Researcher: The target is a CdiI immunity protein domain-containing protein from Burkholderia: MDTKHVELDQFISIYFGQDFDLFGNTIPEIVADYVSSSTEAERKKLLFDIDEFISLHPTDMEDAFENQFGKWFGVDLWGHTAKSFLEEIKRLLP

The starting nanobody is: QVQLVESGGGPVEAGGSLRLSCAASGRTDSIRYMAWFRQAPGKEREFLSVLRWKTGRTSIADSVKGRFTMSRDPAKITVYLQMNGLKPEDTAVYYCAAASDPKYLLIYPDSDGADWGQGTQVTVSS

In silico complex, binder last:
Amino acid sequence: MDTKHVELDQFISIYFGQDFDLFGNTIPEIVADYVSSSTEAERKKLLFDIDEFISLHPTDMEDAFENQFGKWFGVDLWGHTAKSFLEEIKRLLP
Amino acid sequence: QVQLVESGGGPVEAGGSLRLSCAASGRTDSIRYMAWFRQAPGKEREFLSVLRWKTGRTSIADSVKGRFTMSRDPAKITVYLQMNGLKPEDTAVYYCAAASDPKYLLIYPDSDGADWGQGTQVTVSS
Repeated sequence: MDTKHVELDQFISIYFGQDFDLFGNTIPEIVADYVSSSTEAERKKLLFDIDEFISLHPTDMEDAFENQFGKWFGVDLWGHTAKSFLEEIKRLLP
Repeated sequence: QVQLVESGGGPVEAGGSLRLSCAASGRTDSIRYMAWFRQAPGKEREFLSVLRWKTGRTSIADSVKGRFTMSRDPAKITVYLQMNGLKPEDTAVYYCAAASDPKYLLIYPDSDGADWGQGTQVTVSS
């Protein structure tokens, strides 16, 4: 693994990037498309990446998330914090 | 395997219009996304648009937004690229692609994850 959180990075850049409305208008709709397009291995990797991100940032998660994704992804515009967004994604994964 | 056949290319004068078609055959039940790309001589392949088959939703590259639109005919398993206001810089071979996972169209188009057509030439004269 040459880059930390590879599946999380790809997931956010594709599904919550500038083409997000290709997949749906709500987080559950968008995640449903990811689930239908991905393998079980990819979904497990996404779950692992999310858990690892959370574990590495116990006190600085919002700043770390903003630093990594905030140039193009406004998680607050989706009605979430970084923590609540990541937990919502986990809740929606089978 | 999915087979893709593009058509509708050809010569056109600047300011003109063309409609490209891409018909899919073979294992078409695996298609979730279809896309248009183009490649001008000596340049890298350029993403133009993607369509989500299930819903017909599309996304269009900024460079052609307002001039190009993508659509589908679900009965014929065919997508279209309507090109208006054509310019000499639109001269290229136009390719259709299909994939079950959007990463093979949006992130890794050079991988083996998508099926590609042979392309159709569009030549725009000034």

Where do they meet?

Modeller: On a mostly helical surface of the target, where nonpolar Ile14, Tyr15, Leu22 and Phe23 lie among acidic residues such as Asp33 and Glu42. All three nanobody CDRs take part, and numbering is sequential along each chain. Every structure and outcome here is computed by prediction, not measured.

Researcher: The starting design is our baseline. Its Tyr33, in CDR1, rests against target Leu22 and Phe23 and hydrogen-bonds to Asp33. What's the likely effect of Y33H?

Modeller: Likely a loss in binding. The mutant has no reliable pose, but the smaller, more polar histidine may cover that nonpolar pair poorly.

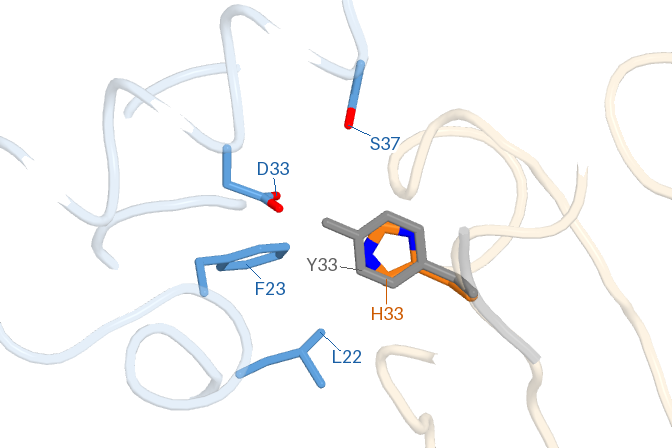
Y33H near target Leu22, Phe23 and Asp33, with the old side chain gray, the new one orange and target residues blue. Each close-up shows one of several predicted models, with close polar atoms joined by dashes; the description keeps to bonds found in a majority of the models.

Researcher: Binder Thr55 grazes target Leu22, Arg57 touches Leu22 and bonds to Asp21's backbone, and Tyr108 bonds to Gln10. Is the T55S, R57N, Y108P mutant tighter or looser?

Modeller: Neither; predicted affinity is about the same. Asn57 bonds to target Leu22's backbone, Ser55 remains marginal, and Pro108 has no steady partner. Binder Arg32 also loses a hydrogen bond to target Ser36. Gains and losses may cancel.

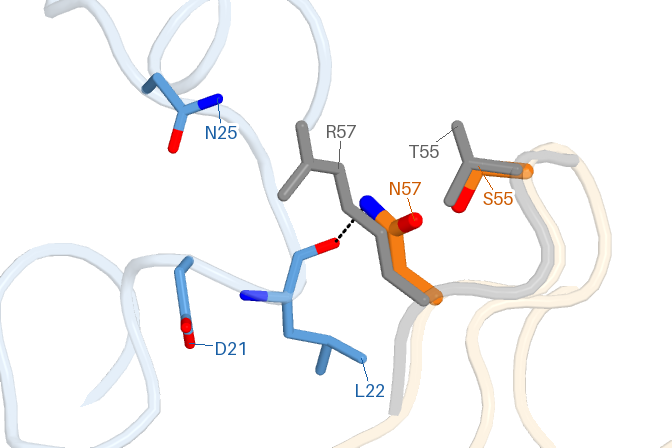
R57N and T55S beside target Asp21, Leu22 and Asn25.

Researcher: Binder Val50, in CDR2, sits against target Leu22. Is V50Y a help, a hindrance or neither?

Modeller: A predicted hindrance. Its placement is uncertain, though a tyrosine ring may be too bulky for valine's space.

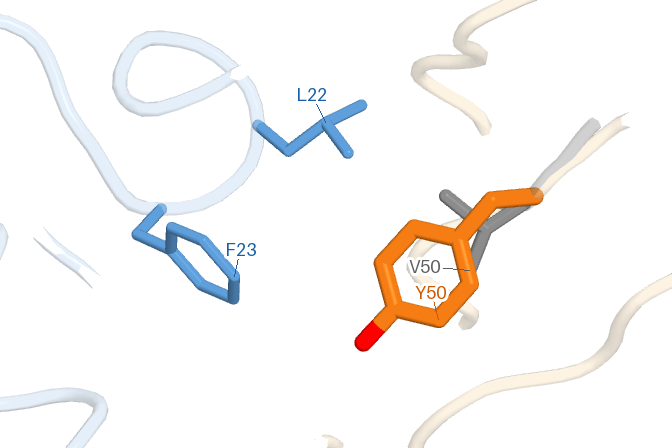
V50Y beside target Leu22 and Phe23.

Researcher: Binder Asp101, in CDR3, lies near the like charge of target Glu42. True or false: D101L would favor binding.

Modeller: False; it is expected to disfavor binding. With no dependable pose, I can only infer that removing the charge isn't enough, and leucine may suit this polar spot badly.

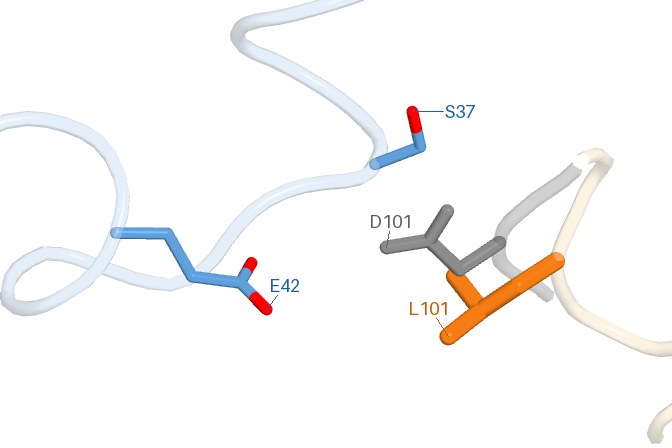
D101L near target Ser37 and Glu42.

Researcher: Besides Tyr33 on the nonpolar patch, the binder has Arg52 touching target Leu22 and salt-bridging Asp33, and Ser100 brushing Ser37. Do Y33R, R52Y and S100H together improve binding, or are they a liability?

Modeller: A large predicted liability, with no settled pose. Putting charge against target Leu22 and Phe23 could be costly, but no swap is isolated.

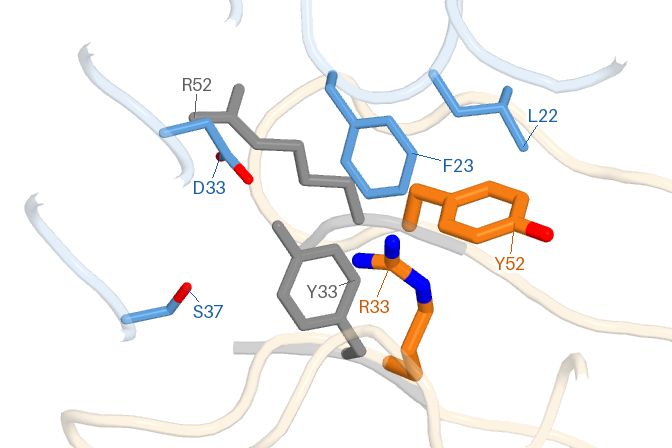
R52Y and Y33R around target Leu22, Phe23 and Asp33.

Researcher: Binder Arg32 bonds to target Ser36, Asp101 neighbors Glu42, and Ile107 lies against Gln10 and Ile14. What should R32K, D101N and I107Y do?

Modeller: Likely no real change. Asn101 bonds to target Ser37's backbone, while Tyr107 adds contact with Ser13 and a hydrogen bond to Asp9. Lys32 keeps only the backbone bond to target Ser36, perhaps offsetting those additions.

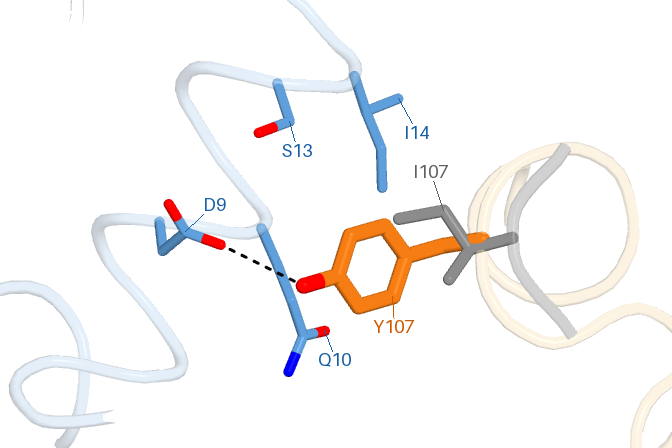
I107Y among target Asp9, Gln10, Ser13 and Ile14.

Researcher: Take binder Ile107 alone, against target Gln10 and Ile14. Is I107F tighter or looser?

Modeller: Neither; computed affinity roughly matches the baseline. The ring also reaches target Ser13, but isoleucine apparently covers the useful surface already.

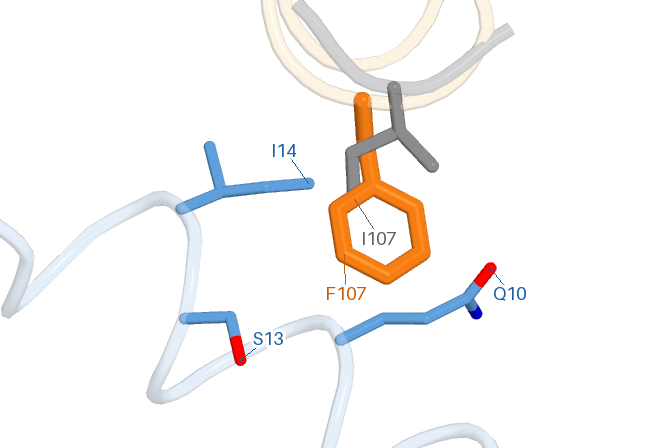
I107F beside target Gln10, Ser13 and Ile14.

Researcher: Binder Lys103 forms a salt bridge with target Glu42. What's your verdict on K103A?

Modeller: A hindrance, by prediction. The pose becomes uncertain, and since alanine cannot form that bridge, positive charge here probably matters.

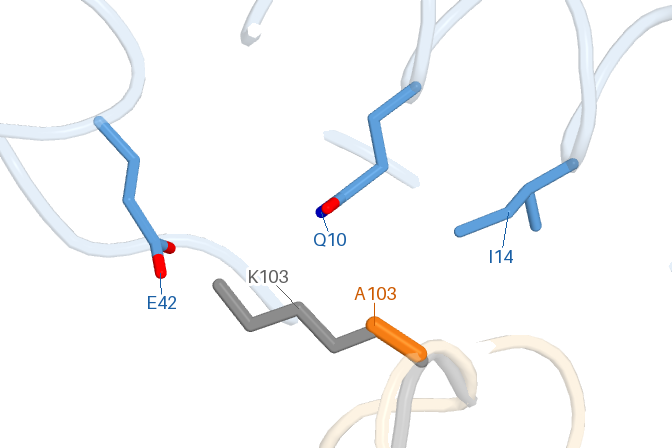
K103A with target Gln10, Ile14 and Glu42.

Researcher: Binder Tyr33 covers target Leu22 and Phe23, Arg57 bonds to Asp21's backbone, and Asp101 is near Glu42. True or false: Y33R, R57Y and D101L together would favor binding.

Modeller: False; predicted binding is far weaker, and no trustworthy pose emerges. D101L is unfavorable alone, and Y33R appears in another poor mutant, but their shares here are unknown.

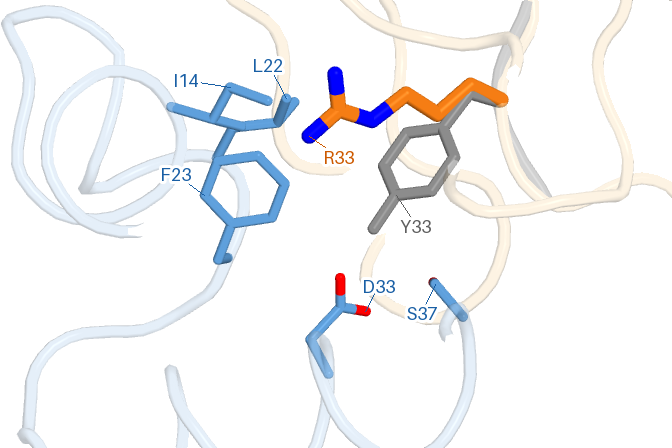
Y33R near target Leu22, Phe23 and Asp33, with the mutant laid onto the earlier design's pose.

Researcher: Binder Arg52 bridges to target Asp33, Pro102 nestles against Ile14, Tyr15 and Phe23, and Tyr108 bonds to Gln10. Is R52V, P102Y, Y108Q an improvement or a liability?

Modeller: A liability in the prediction, without a clear pose. Tyrosine might crowd proline's niche or alter the loop, though either other swap could contribute.

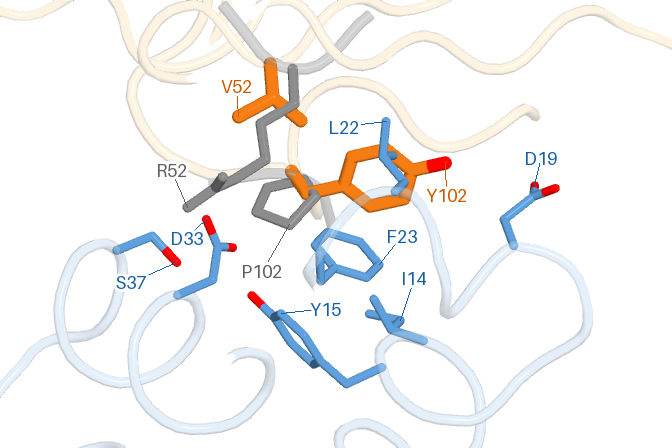
P102Y and R52V around target Ile14, Tyr15, Leu22, Phe23 and Asp33.

Researcher: In CDR3, Asp101 is near target Glu42, Lys103 pairs with it, and Ile107 touches Gln10 and Ile14. What's the likely effect of D101N, K103R and I107R?

Modeller: Likely a gain in binding, making this the baseline. Asn101 bonds to target Ser37's backbone. Arg103 salt-bridges target Glu7 and bonds to Gln10, while Arg107 salt-bridges Asp9 and bonds to Ser13. A more positive loop plausibly suits this acidic surface, but the credit belongs to the set.

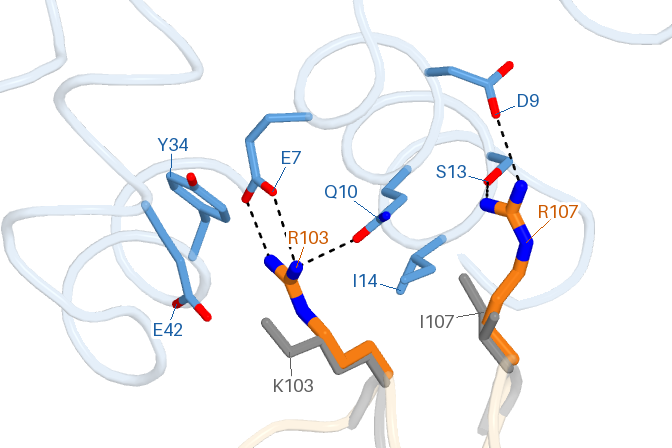
K103R and I107R near target Glu7, Asp9, Gln10, Ser13 and Glu42.

Researcher: Now binder Val50 touches target Leu22, Arg57 bonds to Asn25 and Asp21's backbone, and Pro102 meets Tyr15 and Phe23. Is V50K, R57S, P102F tighter or looser?

Modeller: Much looser, as modelled, with no reliable placement. Charge at binder position 50 and bulk at 102 are both suspects, but neither is separated out.

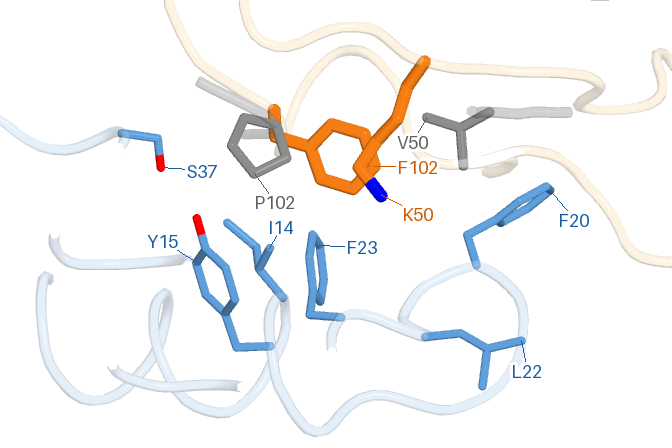
P102F and V50K around target Ile14, Tyr15, Leu22 and Phe23.

Researcher: Binder Arg52 still lies against target Leu22 and salt-bridges Asp33. Does R52N help or hinder?

Modeller: It is predicted to help, and it joins the baseline. Asn52 stays against target Leu22 and bonds to its backbone, while binder Pro102 regains contact with target Ile14. The Asp33 bridge goes, as do binder Arg107's links to target Asp9 and Ser13 and binder Tyr108's bond to target Gln10. Perhaps the shorter side chain allows a fit worth more than those pairings.

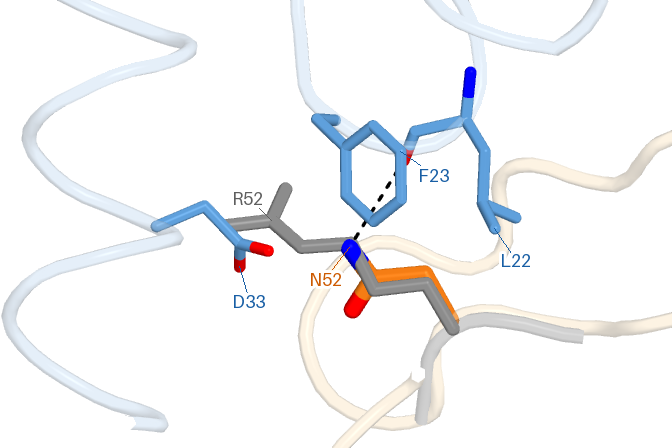
R52N beside target Leu22, Phe23 and Asp33.

Researcher: Binder Leu51 only grazes target Leu22. True or false: L51P would favor binding.

Modeller: False; it is expected to disfavor binding strongly. Pro51 still grazes target Leu22, and binder Arg107 and Tyr108 even recover contacts, so contacts don't explain it. Proline may distort the strand carrying binder residues 50 and 52.

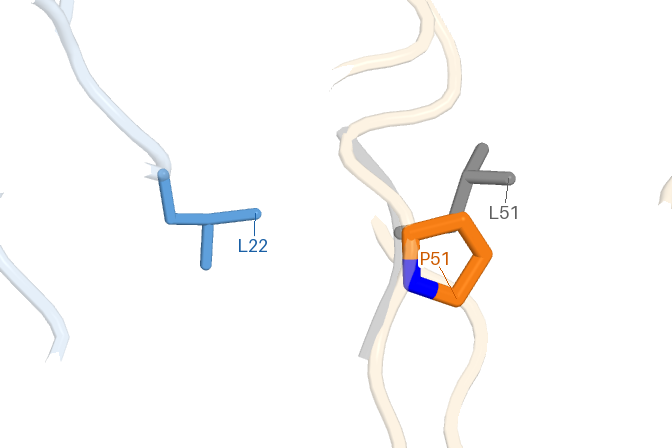
L51P beside target Leu22.

Researcher: In the baseline, binder Arg107 has no steady partner. Is R107Y an improvement or a liability?

Modeller: It improves predicted binding and is carried forward. Tyr107 lies across target Gln10, Ser13 and Ile14 and bonds to Asp9, while binder Tyr108 again touches and bonds to target Gln10. The gain probably comes from covering a surface that arginine leaves unused.

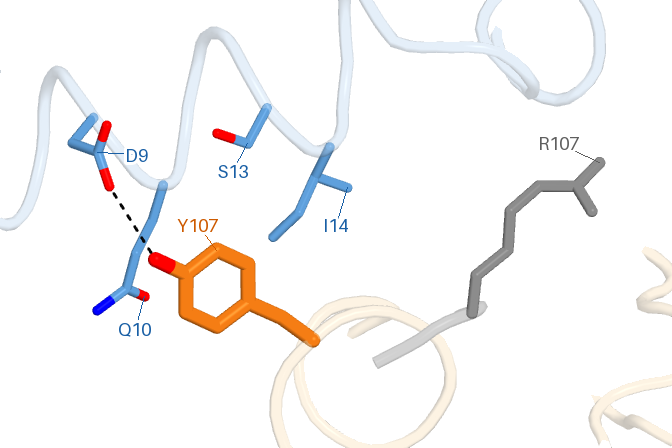
R107Y among target Asp9, Gln10, Ser13 and Ile14, with the old binder laid onto the new pose.

Researcher: Binder Tyr33 covers target Leu22 and Phe23 and bonds to Asp33, Arg103 engages Glu7 and Gln10, and Tyr107 spans Asp9 to Ile14. What should Y33F, R103K and Y107L do?

Modeller: Likely strengthen binding, so all three are kept. Phe33 retains the nonpolar contacts without the hydrogen bond, Lys103 pairs with target Glu42 again, and Leu107 touches target Gln10 and Ile14. Binder Arg32 loses a contact with target Ser37. With polar links lost overall, the contacts don't readily explain the gain, and no swap can claim it alone.

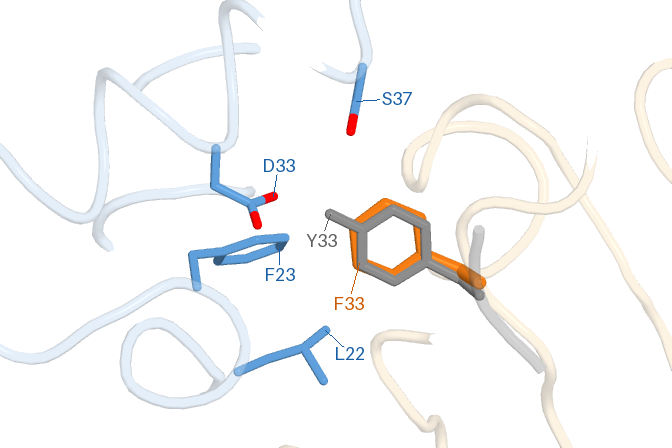
Y33F beside target Leu22, Phe23 and Asp33.

Researcher: Which design is best overall?

Modeller: That last mutant, which has a confidently modelled interface and far better predicted binding than the start. Its net swaps are Y33F, R52N, D101N and I107L: QVQLVESGGGPVEAGGSLRLSCAASGRTDSIRFMAWFRQAPGKEREFLSVLNWKTGRTSIADSVKGRFTMSRDPAKITVYLQMNGLKPEDTAVYYCAAASNPKYLLLYPDSDGADWGQGTQVTVSS

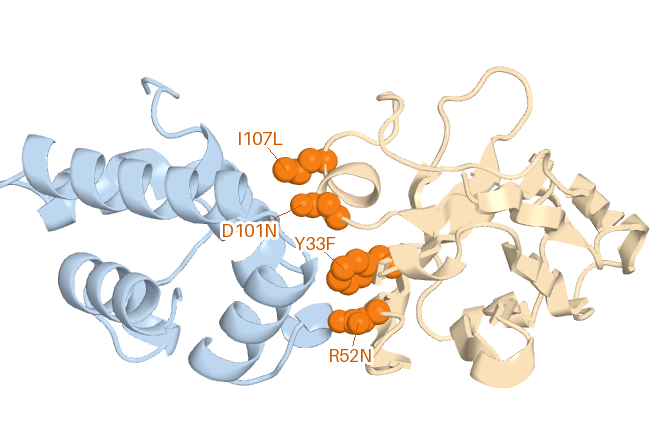
The final complex, with the target pale blue, the binder pale orange and side chains differing from the start as orange spheres.

Researcher: What does this target want from a binder?

Modeller: The predictions favor nonpolar cover for its central patch: a phenylalanine or tyrosine at binder position 33 over target Leu22 and Phe23, compact Val50 against Leu22, and Pro102 against Ile14, Tyr15 and Phe23. Binder position 107 accepts several aliphatic or aromatic side chains over target Gln10 and Ile14.

Around that patch, they favor asparagine at binder position 52, bonding to target Leu22's backbone and, in the final design, Asp33. The best designs also have Asn101 bonding to target Ser37's backbone and a positive residue at 103 reaching Glu42 or Glu7. Binder Arg32, Arg57, Ser59 and Tyr108 complete the rim, meeting target Ser36, Asp21 and Glu29, Asp19, and Gln10 respectively, though their individual worth is unsettled.

The predictions argue against histidine at binder position 33, tyrosine at 50, proline at 51, leucine at 101 and alanine at 103. Arginine at 33, lysine at 50 and aromatic rings at 102 also look unfavorable, though that evidence comes only from combined swaps.